The surface that this nanobody covered, on an arsenate reductase family protein from Eubacteriaceae, was assembled from short stretches of helix, strand and loop. It mixed aromatic and aliphatic side chains with charged ones.

Target sequence: MISRILDNVAVSKFTYDPDTDKLTTDYIGDSHHLTDEYRQNYDWDELSKPLPLFVYYPKCSTCRKAKKFLDDNGVAYQSRDIAADRLKAPELLALMGRSELPVRRFFNTSGKLYRERGLKDQVGQMSPEAAAACLAEDGMLVKRPILALPDRVILGFNEDKWRAFLNL

Starting nanobody: QVQLQESGGGLVQAGGSLRLSCAASGSTSNIYLMGWYRQAPGKEREQVAGINQVGLTAYADSVKGRFTISRDNDTVYLQMNSLKPEDTAVYYCAAIAYLSYFSPERFAYWGQGTQVTVSS

A model of the two together, with the target as the first chain:
């Protein structure tokens, strides 16, 4: 399992910018603490699996706890700052479809902007398309942190749940 | 788009060595895996060696201990030692990429192929 193997491996993580079609390196991984034999005989099927995406806001204390958890457990991940690089509507639609959760779960319901826009009375009637468009207007509306894999998504940080999600 | 340029193929005697190179250019930012595949006449294309974005590698059982894949930025190399006639094939460089963070679709980009012929 890549997630278990990567617990003890320093890894590179990348951020993709869809506006410029550019993937940037967030940090450079180091696998020197693994034996040369292990590094050279890694499981072929695990090589092609994508890294989980960590969607966060740098000033959010819960996001900082989640980041520390990922780093302490040697998890390789890509990251996306919801304020500096807001999620676009197609990306949000994909996350919501992958999660199979109600669209309300993707809103930062304790946030100032959510209250000011009166969204509590609206989100229950929103289609996924309407919710995605709304969330794409401002990254501060988006629930964080989010951890995404190609087949599943987890919203909000809980150490035990994230451990189970990543098979740690 | 990604372009892959291979070099280093040729004719070599059994027991000899060759080093293949593959340079990736273009929109390389979403590539997660680079590697080598090969196809002998009348056979299906098979994985030979791969290297991911964090430097972990995997090899086909038939080449373990003889071949070494390595990476320098957007260029990957395949050092082939102790070559056998059974290694004769067209070797293809491949790069595997996702369209975006949230697209499950994967794309493979292929080089033109380079012939490796190992004589007895």
């Amino acid at each position: 399992m890549i997630s278990r193997i990567l617990d003890n491996v320093a890894v590179s993580k990348f951020t993709y910018d869809p506006d410029t079609d550019k993937l940037t390196t967030d940090y450079i991984g180091d696998s020197h603490h693994l034996t040369d034999e292990y590094r050279q005989n890694y499981d072929w099927d695990e090589l092609s699996k994508p890294l989980p995406l960590f969607v966060y806001y740098p000033k959010c204390s819960t996001c900082r706890k989640a980041k520390k958890f990922l780093d302490d457990n040697g998890v390789a991940y890509q990251s996306r700052d919801i304020a500096a690089d807001r999620l676009k509507a197609p990306e949000l639609l994909a996350l919501m479809g992958r999660s199979e959760l109600p669209v309300r779960r993707f809103f930062n319901t304790s946030g100032k902007l959510y209250r000011e826009r009166g969204l509590k009375d609206q989100v229950g009637q929103m289609s996924p398309e309407a919710a995605a468009a709304c969330l794409a207007e401002d990254g501060m509306l988006v629930k964080r942190p989010i951890l995404a894999l190609p087949d599943r998504v987890i919203l909000g940080f809980n150490e035990d749940k994230w451990r189970a999600f990543l098979n740690l | 788009q990604v372009q892959l340029q291979e070099s280093g193929g040729g004719l070599v005697q059994a027991g000899g060595s060759l080093r293949l190179s593959c340079a990736a250019s273009g929109s390389t930012s979403n590539i997660y895996l680079m590697g080598w595949y090969r196809q002998a006449p009348g056979k299906e294309r098979e994985q030979v060696a791969g290297i991911n974005q964090v430097g972990l590698t995997a090899y086909a059982d038939s080449v373990k201990g003889r071949f070494t894949i390595s990476r320098d930025n957007d260029t990957v190399y395949l050092q082939m030692n102790s070559l056998k006639p059974e290694d004769t094939a067209v070797y293809y460089c491949a790069a595997i990429a996702y369209l975006s963070y949230f697209s499950p679709e994967r794309f493979a980009y292929w080089g033109q192929g380079t012939q490796v012929t190992v004589s007895s």

Every statement about binding here came from a prediction of the interface, and structures and outcomes alike were computed rather than measured. Residues were numbered sequentially along each chain, without an antibody scheme. Each trial made substitutions in the best binder so far, called the reference, and was compared with it. The first reference was the starting nanobody, which the model could not place reliably on the target.

## Trial 1: Y98->R and F102->L

Two aromatic residues of the binder's CDR3 were replaced, by Y98->R and F102->L. Neither had assignable contacts. The pair was predicted to be neutral, and the reference stayed. The variant also lacked a reliable pose, so little could be learned about either position.

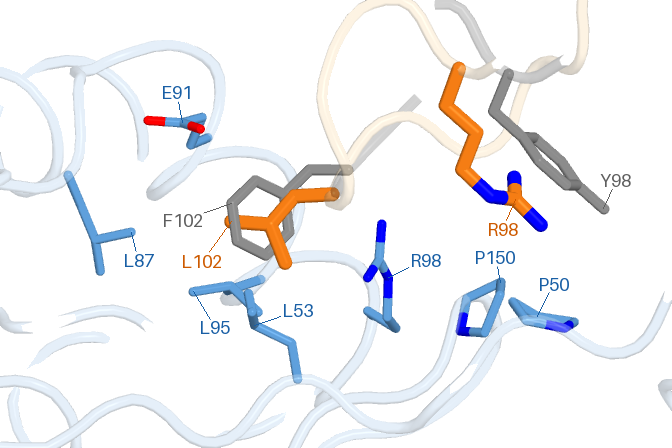
Y98->R and F102->L are shown with old side chains in gray, new ones in orange, and target residues, including P50, L53, L95 and R98, in blue. In every panel, a dashed line is a polar contact in that particular model; the discussion ignores those that don't recur across predictions.

## Trial 2: T57->V

In CDR2, T57->V exchanged a hydroxyl for a methyl group at a position with no known partner. Predicted affinity held roughly steady, and the substitution was dropped. The binder's placement remained uncertain.

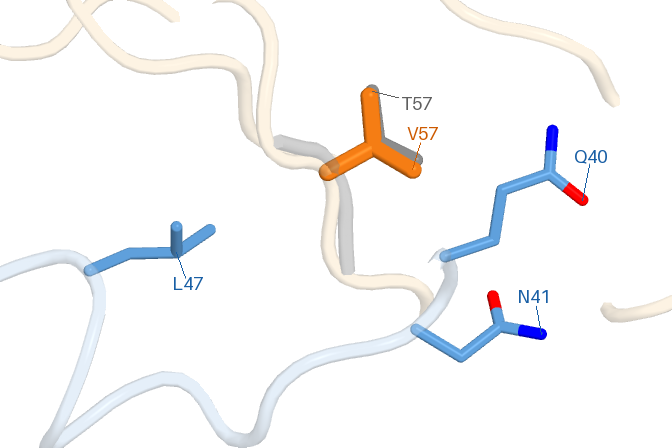
T57->V is shown near target Q40, N41 and L47, with the old binder laid onto the new pose.

## Trial 3: N52->W and Y101->F

N52->W put a large ring into CDR2, while Y101->F removed a hydroxyl from CDR3. The old residues' contacts were unknown. The predicted effect was negative, and both were discarded. With no dependable pose on either side of the comparison, contacts offered no explanation.

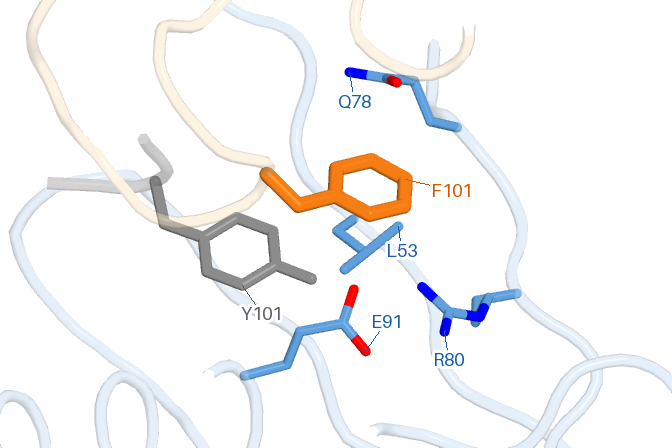
Y101->F is shown near target L53, Q78, R80 and E91, with the old binder laid onto the new pose.

## Trial 4: S29->W

S29->W replaced a small polar CDR1 residue, again without established contacts, with the largest aromatic one. By the model, the variant was about as likely to bind as the reference, which was retained. The added bulk produced no settled pose.

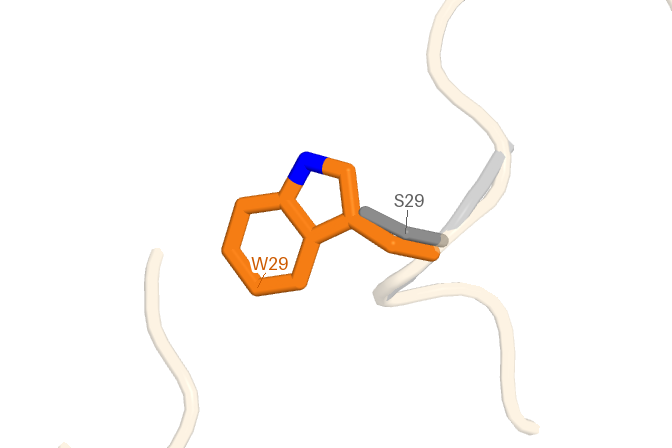
S29->W is shown with the old binder laid onto the new pose and no target residue close enough to draw.

## Trial 5: A108->D

A108->D introduced a negative charge near the end of CDR3, where the alanine had no assignable contact. Predicted affinity rose, and the variant became the reference. The model now placed the binder with confidence, yet D108 made no consistent contact with the target. The aspartate may have influenced the shape of CDR3, but the contacts did not explain the gain.

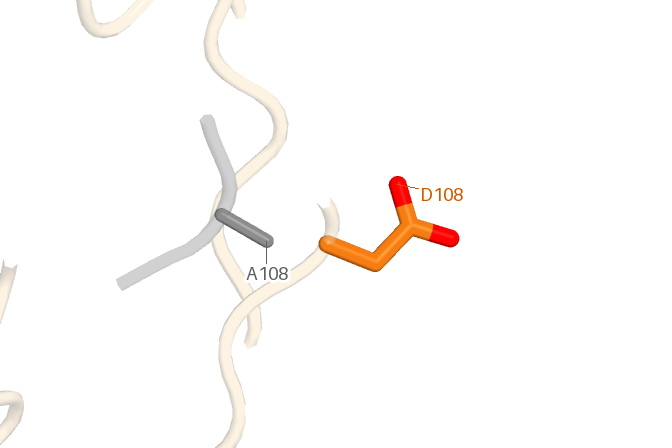
A108->D is shown with no target residue close enough to draw.

## Trial 6: Y32->F and Y59->W

This trial combined Y32->F in CDR1 with Y59->W in CDR2. Y32 had rested against target S48, K49 and P50 and hydrogen-bonded to the K49 backbone, while Y59 had used its own backbone to bond to target N41. The predicted effect was negligible, so neither was kept.

F32 lost the hydrogen bond but extended its packing to target L51. W59 kept its backbone bond and lay against target Q40 and N41, and binder Q53 gained a hydrogen bond to target Q78. The gains and the loss may have cancelled.

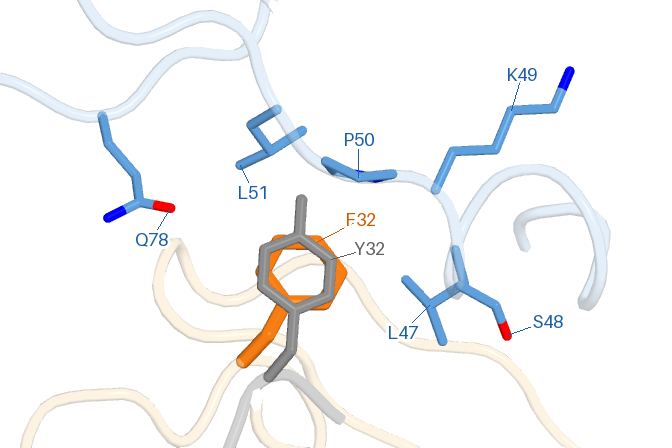
Y32->F is shown beside target S48, K49, P50 and L51.

## Trial 7: L56->V and Y98->E

L56->V shortened a CDR2 side chain that lay against target Y42. Y98->E put an acid in place of a ring that covered target P50 and hydrogen-bonded to the S48 backbone. Together they were predicted to be deleterious and were rejected. The model could no longer place the binder reliably. Less nonpolar contact at either site could have been responsible.

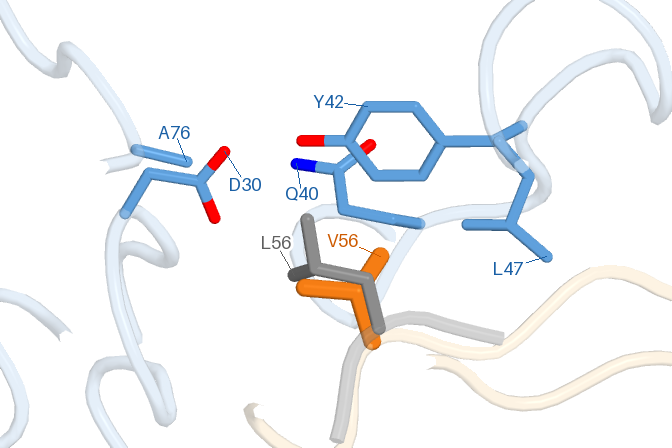
L56->V is shown near target Q40, Y42 and L47, with the variant laid onto the earlier design's pose.

## Trial 8: G35->A

G35->A added a methyl group at the end of CDR1, where the glycine only grazed target W44. Predicted affinity was essentially unchanged, and the reference stood. The pose shifted and binder Q53 bonded to target Q78, but A35 remained at the fringe of W44. A methyl was apparently tolerated without adding useful packing.

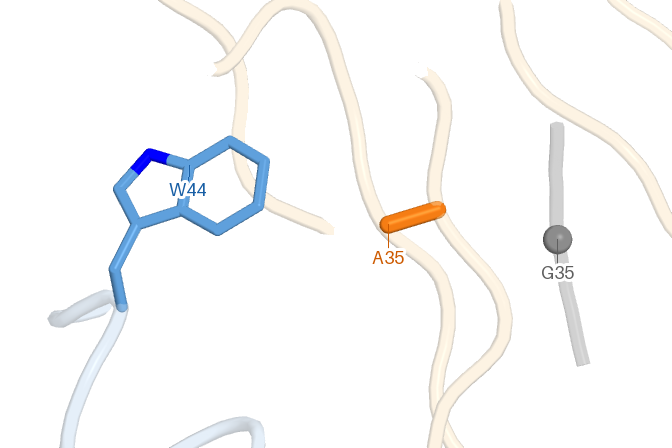
G35->A is shown beside target W44.

## Trial 9: T57->Q

T57->Q lengthened a CDR2 residue whose backbone hydrogen-bonded to the backbone of target Y42. This was predicted to be neutral and was not adopted. Q57 preserved the bond in a shifted pose, and binder Y32 reached target L51. A bond between two backbones does not directly involve the side chain, which probably accounted for the tolerance.

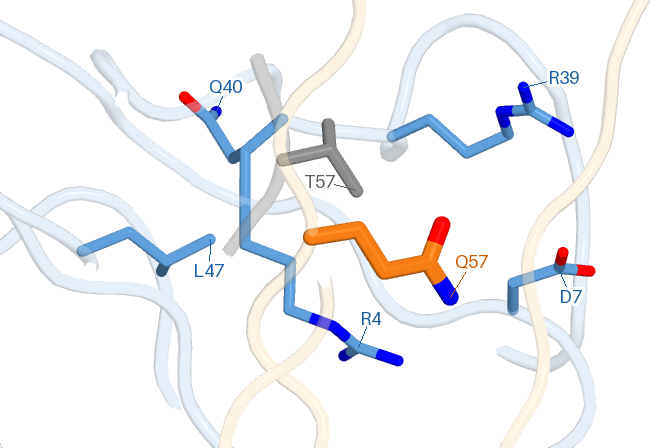
T57->Q is shown near target R39, Q40 and L47.

## Trial 10: Y32->N and Q53->I

Y32->N removed the CDR1 ring that lay along target S48, K49 and P50 and bonded to the K49 backbone. Q53->I made a CDR2 residue touching target Q78 nonpolar. By the model, the variant was more likely to bind, and both substitutions entered the reference.

N32 only brushed the same three residues, I53 still met Q78, and binder L56 gained contact with target L47. That new leucine pairing may have helped, but neither substitution could be credited alone.

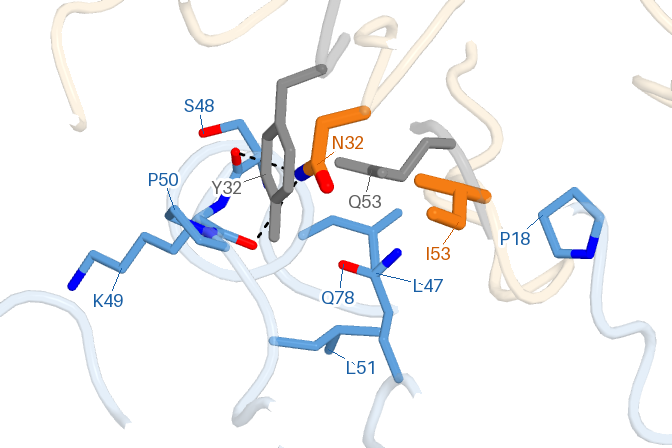
Y32->N and Q53->I are shown near target S48, K49, P50, L51 and Q78.

## Trial 11: L56->W and Y98->I

L56->W enlarged the CDR2 residue lying against target Y42 and L47. Y98->I replaced the CDR3 tyrosine that covered target P50 and bonded to the S48 backbone. Predicted affinity fell, and the pair was set aside. As in trial 7, changing these two positions together left no trustworthy pose. Both replacements were hydrophobic this time, suggesting that shape or the tyrosine's hydrogen bond mattered too.

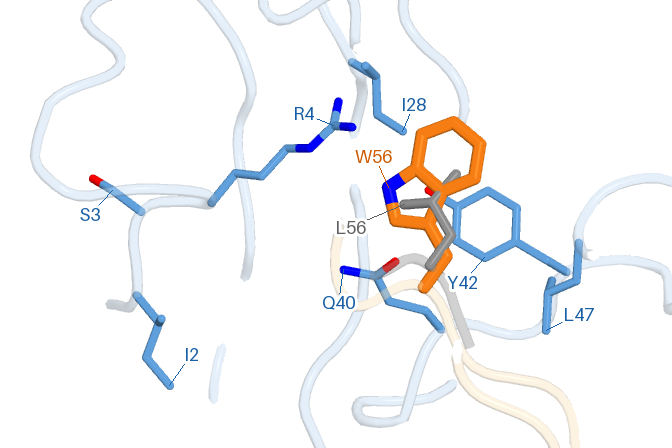
L56->W is shown near target Q40, Y42 and L47.

## Trial 12: R106->K

R106->K kept the positive charge of a CDR3 residue that made only marginal contact with target S48. The predicted effect was negative, so arginine stayed. K106 had no persistent target contact. So faint a loss hardly explained the result, although arginine, with its greater capacity for hydrogen bonds, may have supported the loop itself.

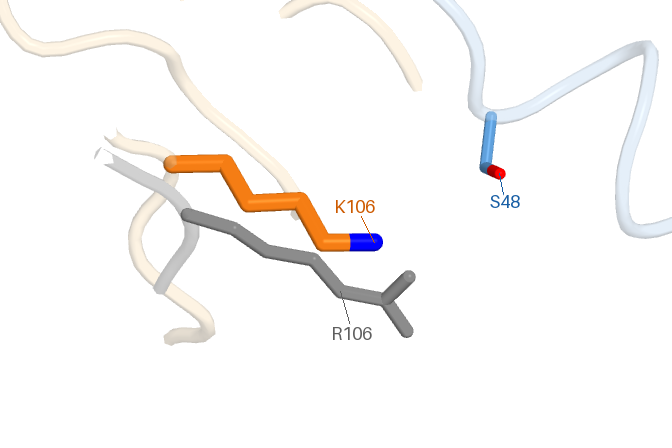
R106->K is shown near target S48.

## Trial 13: L56->M

L56->M, made alone, gave a more flexible side chain to the CDR2 position touching target Y42 and L47. It left predicted affinity about level, and leucine was retained. M56 met the same two residues in a shifted pose. A nonpolar chain of similar volume seemed able to do the same job.

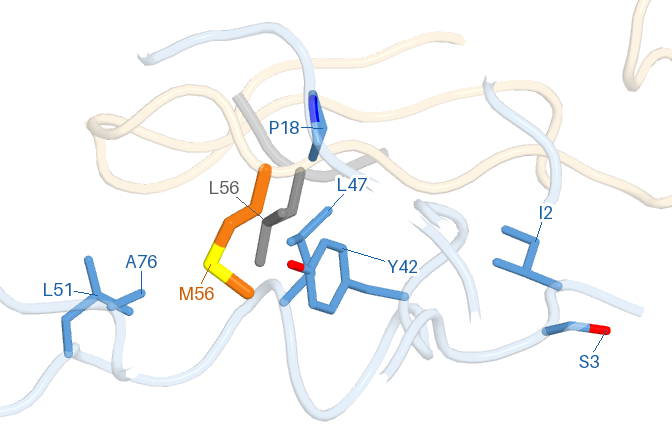
L56->M is shown near target Y42, L47 and L51.

## Trial 14: N52->G and Y101->I

N52->G removed a CDR2 side chain that rested on target L47. Y101->I replaced a CDR3 tyrosine that touched target P50, L53, A148 and L149 and hydrogen-bonded to the backbones of L51, L53, A148 and L149. The combination was predicted to be beneficial and became the reference.

The pose shifted, with G52 scarcely reaching L47. I101 sat against target P50, L53, L149 and P150, and its backbone bonded to target R98. Binder N32 now pressed against target S48, and binder I53 against target L51, while binder T57, Y59 and Y98 lost their hydrogen bonds to the target. A better nonpolar fit may have outweighed the lost bonds, since buried polar groups must pay for shedding water. The two substitutions' shares remained unknown.

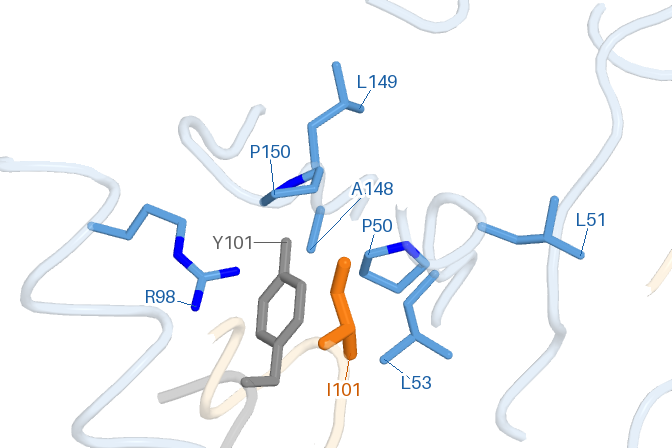
Y101->I is shown among target P50, L53, R98, L149 and P150.

## Trial 15: A58->V and S103->V

A58->V enlarged a CDR2 residue just within reach of target Y42, W44 and L47. S103->V changed a CDR3 residue with no regular target contact. The predicted effect was positive, and both were carried forward.

V58 nestled against W44 and L47, whereas V103 only skimmed target R98. Binder N32 lost a hydrogen bond to the target K49 backbone. Filling space beside W44 and L47 was a plausible source of the gain, though V58 was never tested alone.

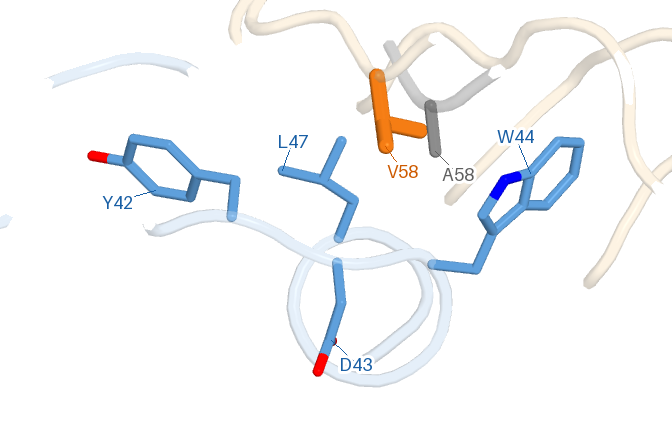
A58->V is shown beside target Y42, D43, W44 and L47.

## Trial 16: P104->F

P104->F replaced a CDR3 proline that rested against target R98 and P150. Predicted affinity fell sharply, and the reference was kept.

F104 held both contacts and added target P50, but the pose moved. Binder V54 gained target L51, while binder N32 lost its packing against target S48 and K49, and binder Y98 lost S48. The larger ring may have displaced the binder, or the loop may have needed proline's rigidity.

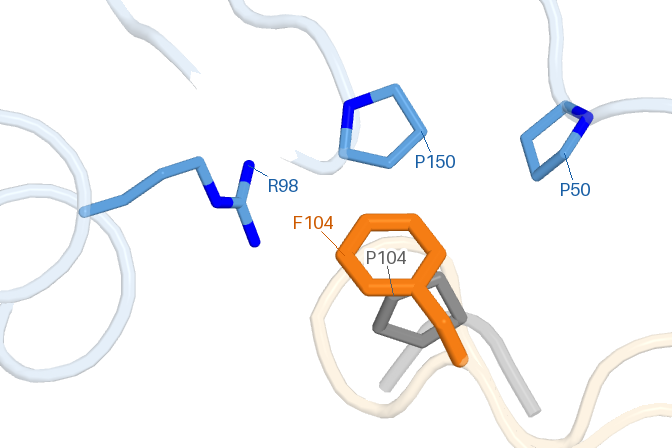
P104->F is shown beside target P50, R98 and P150.

## Trial 17: F102->V

F102->V shrank a CDR3 side chain that touched target L53, L87, E91 and L95, at a position whose backbone bonded to target R98. By the model, the variant was far less likely to bind, and it was rejected.

V102 kept E91, L95 and the backbone bond but no longer reached L53 or L87. In the shifted pose, binder Y98 lost target S48 and K49, although binder V54 gained target L51. Valine was probably too short to fill this leucine-lined site. The neutral result with leucine in trial 1 was no counterexample, since that comparison had no reliable interface to disrupt.

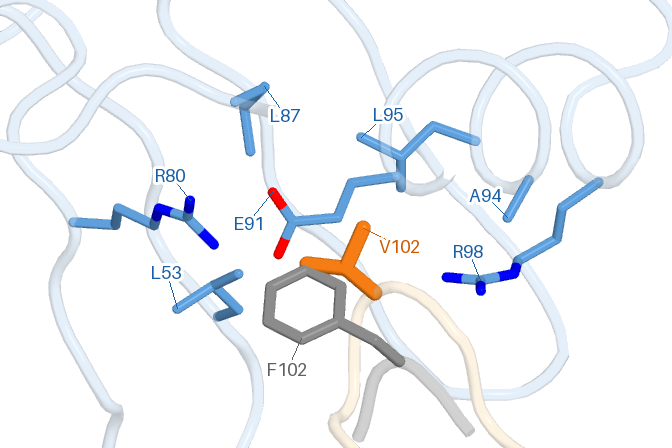
F102->V is shown among target L53, L87, E91, L95 and R98.

## Trial 18: I53->Q

I53->Q restored the original CDR2 glutamine where isoleucine lay against target L51. Predicted affinity rose, making this variant the reference.

Q53 kept that packing and added a hydrogen bond to the L51 backbone. As the pose shifted, binder N32 regained its bond to the target K49 backbone, and binder V54 and L56 met target Y38. Glutamine's amide could likely satisfy a backbone group that isoleucine could not. This did not contradict trial 10, where isoleucine had arrived with another substitution and in a different pose.

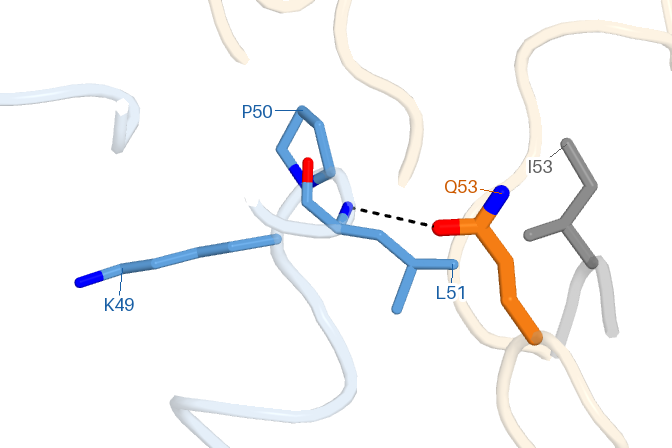
I53->Q is shown beside target K49, P50 and L51.

## The resulting design and its interface

The variant from trial 18 was the best overall, with a confidently modelled interface and a predicted affinity far above that of the start. It carried Y32->N, N52->G, A58->V, Y101->I, S103->V and A108->D.

Final nanobody: QVQLQESGGGLVQAGGSLRLSCAASGSTSNINLMGWYRQAPGKEREQVAGIGQVGLTVYADSVKGRFTISRDNDTVYLQMNSLKPEDTAVYYCAAIAYLSIFVPERFDYWGQGTQVTVSS

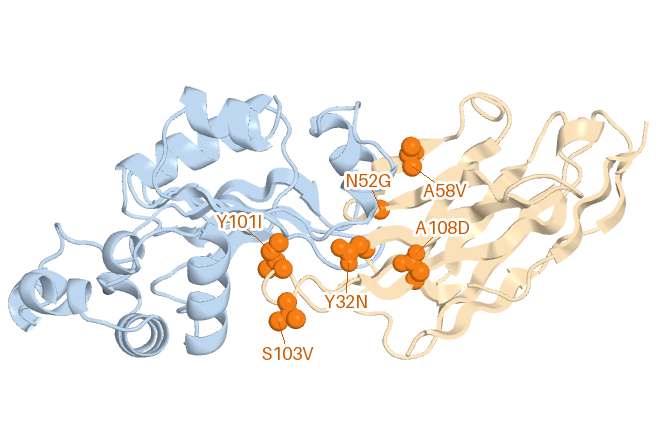
The whole final complex is shown with the target in pale blue, the binder in pale orange, and side chains that differ from the start as orange spheres.

The predictions favored nonpolar coverage of two target regions. In the first, a large hydrophobic side chain at binder 102, phenylalanine here, reached target L53, L87 and L95. Beside it, aliphatic I101 met target P50, L53, L149 and P150, and compact P104 met R98 and P150. The backbones of binder 101 and 102 both bonded to target R98.

The second region, around target Y38, Y42, W44 and L47, took medium-sized nonpolar residues: leucine at binder 56, where methionine had also served, and valines at 54 and 58. Binder L33 and framework residues Y37 and Q47 also contacted target W44, with Y37 forming a hydrogen bond, though these three were never varied.

Between the regions, target S48 through L51 offered packing surface and accessible backbone. Binder Y98 lay along this stretch, while the amide-bearing residues N32 and Q53 bonded to the backbones of target K49 and L51. Away from the main contacts, the predictions favored aspartate at binder 108 and arginine at 106, for unclear reasons. They disfavored shrinking binder F102 to valine, putting a bulky ring in place of P104, and replacing L56 and Y98 together.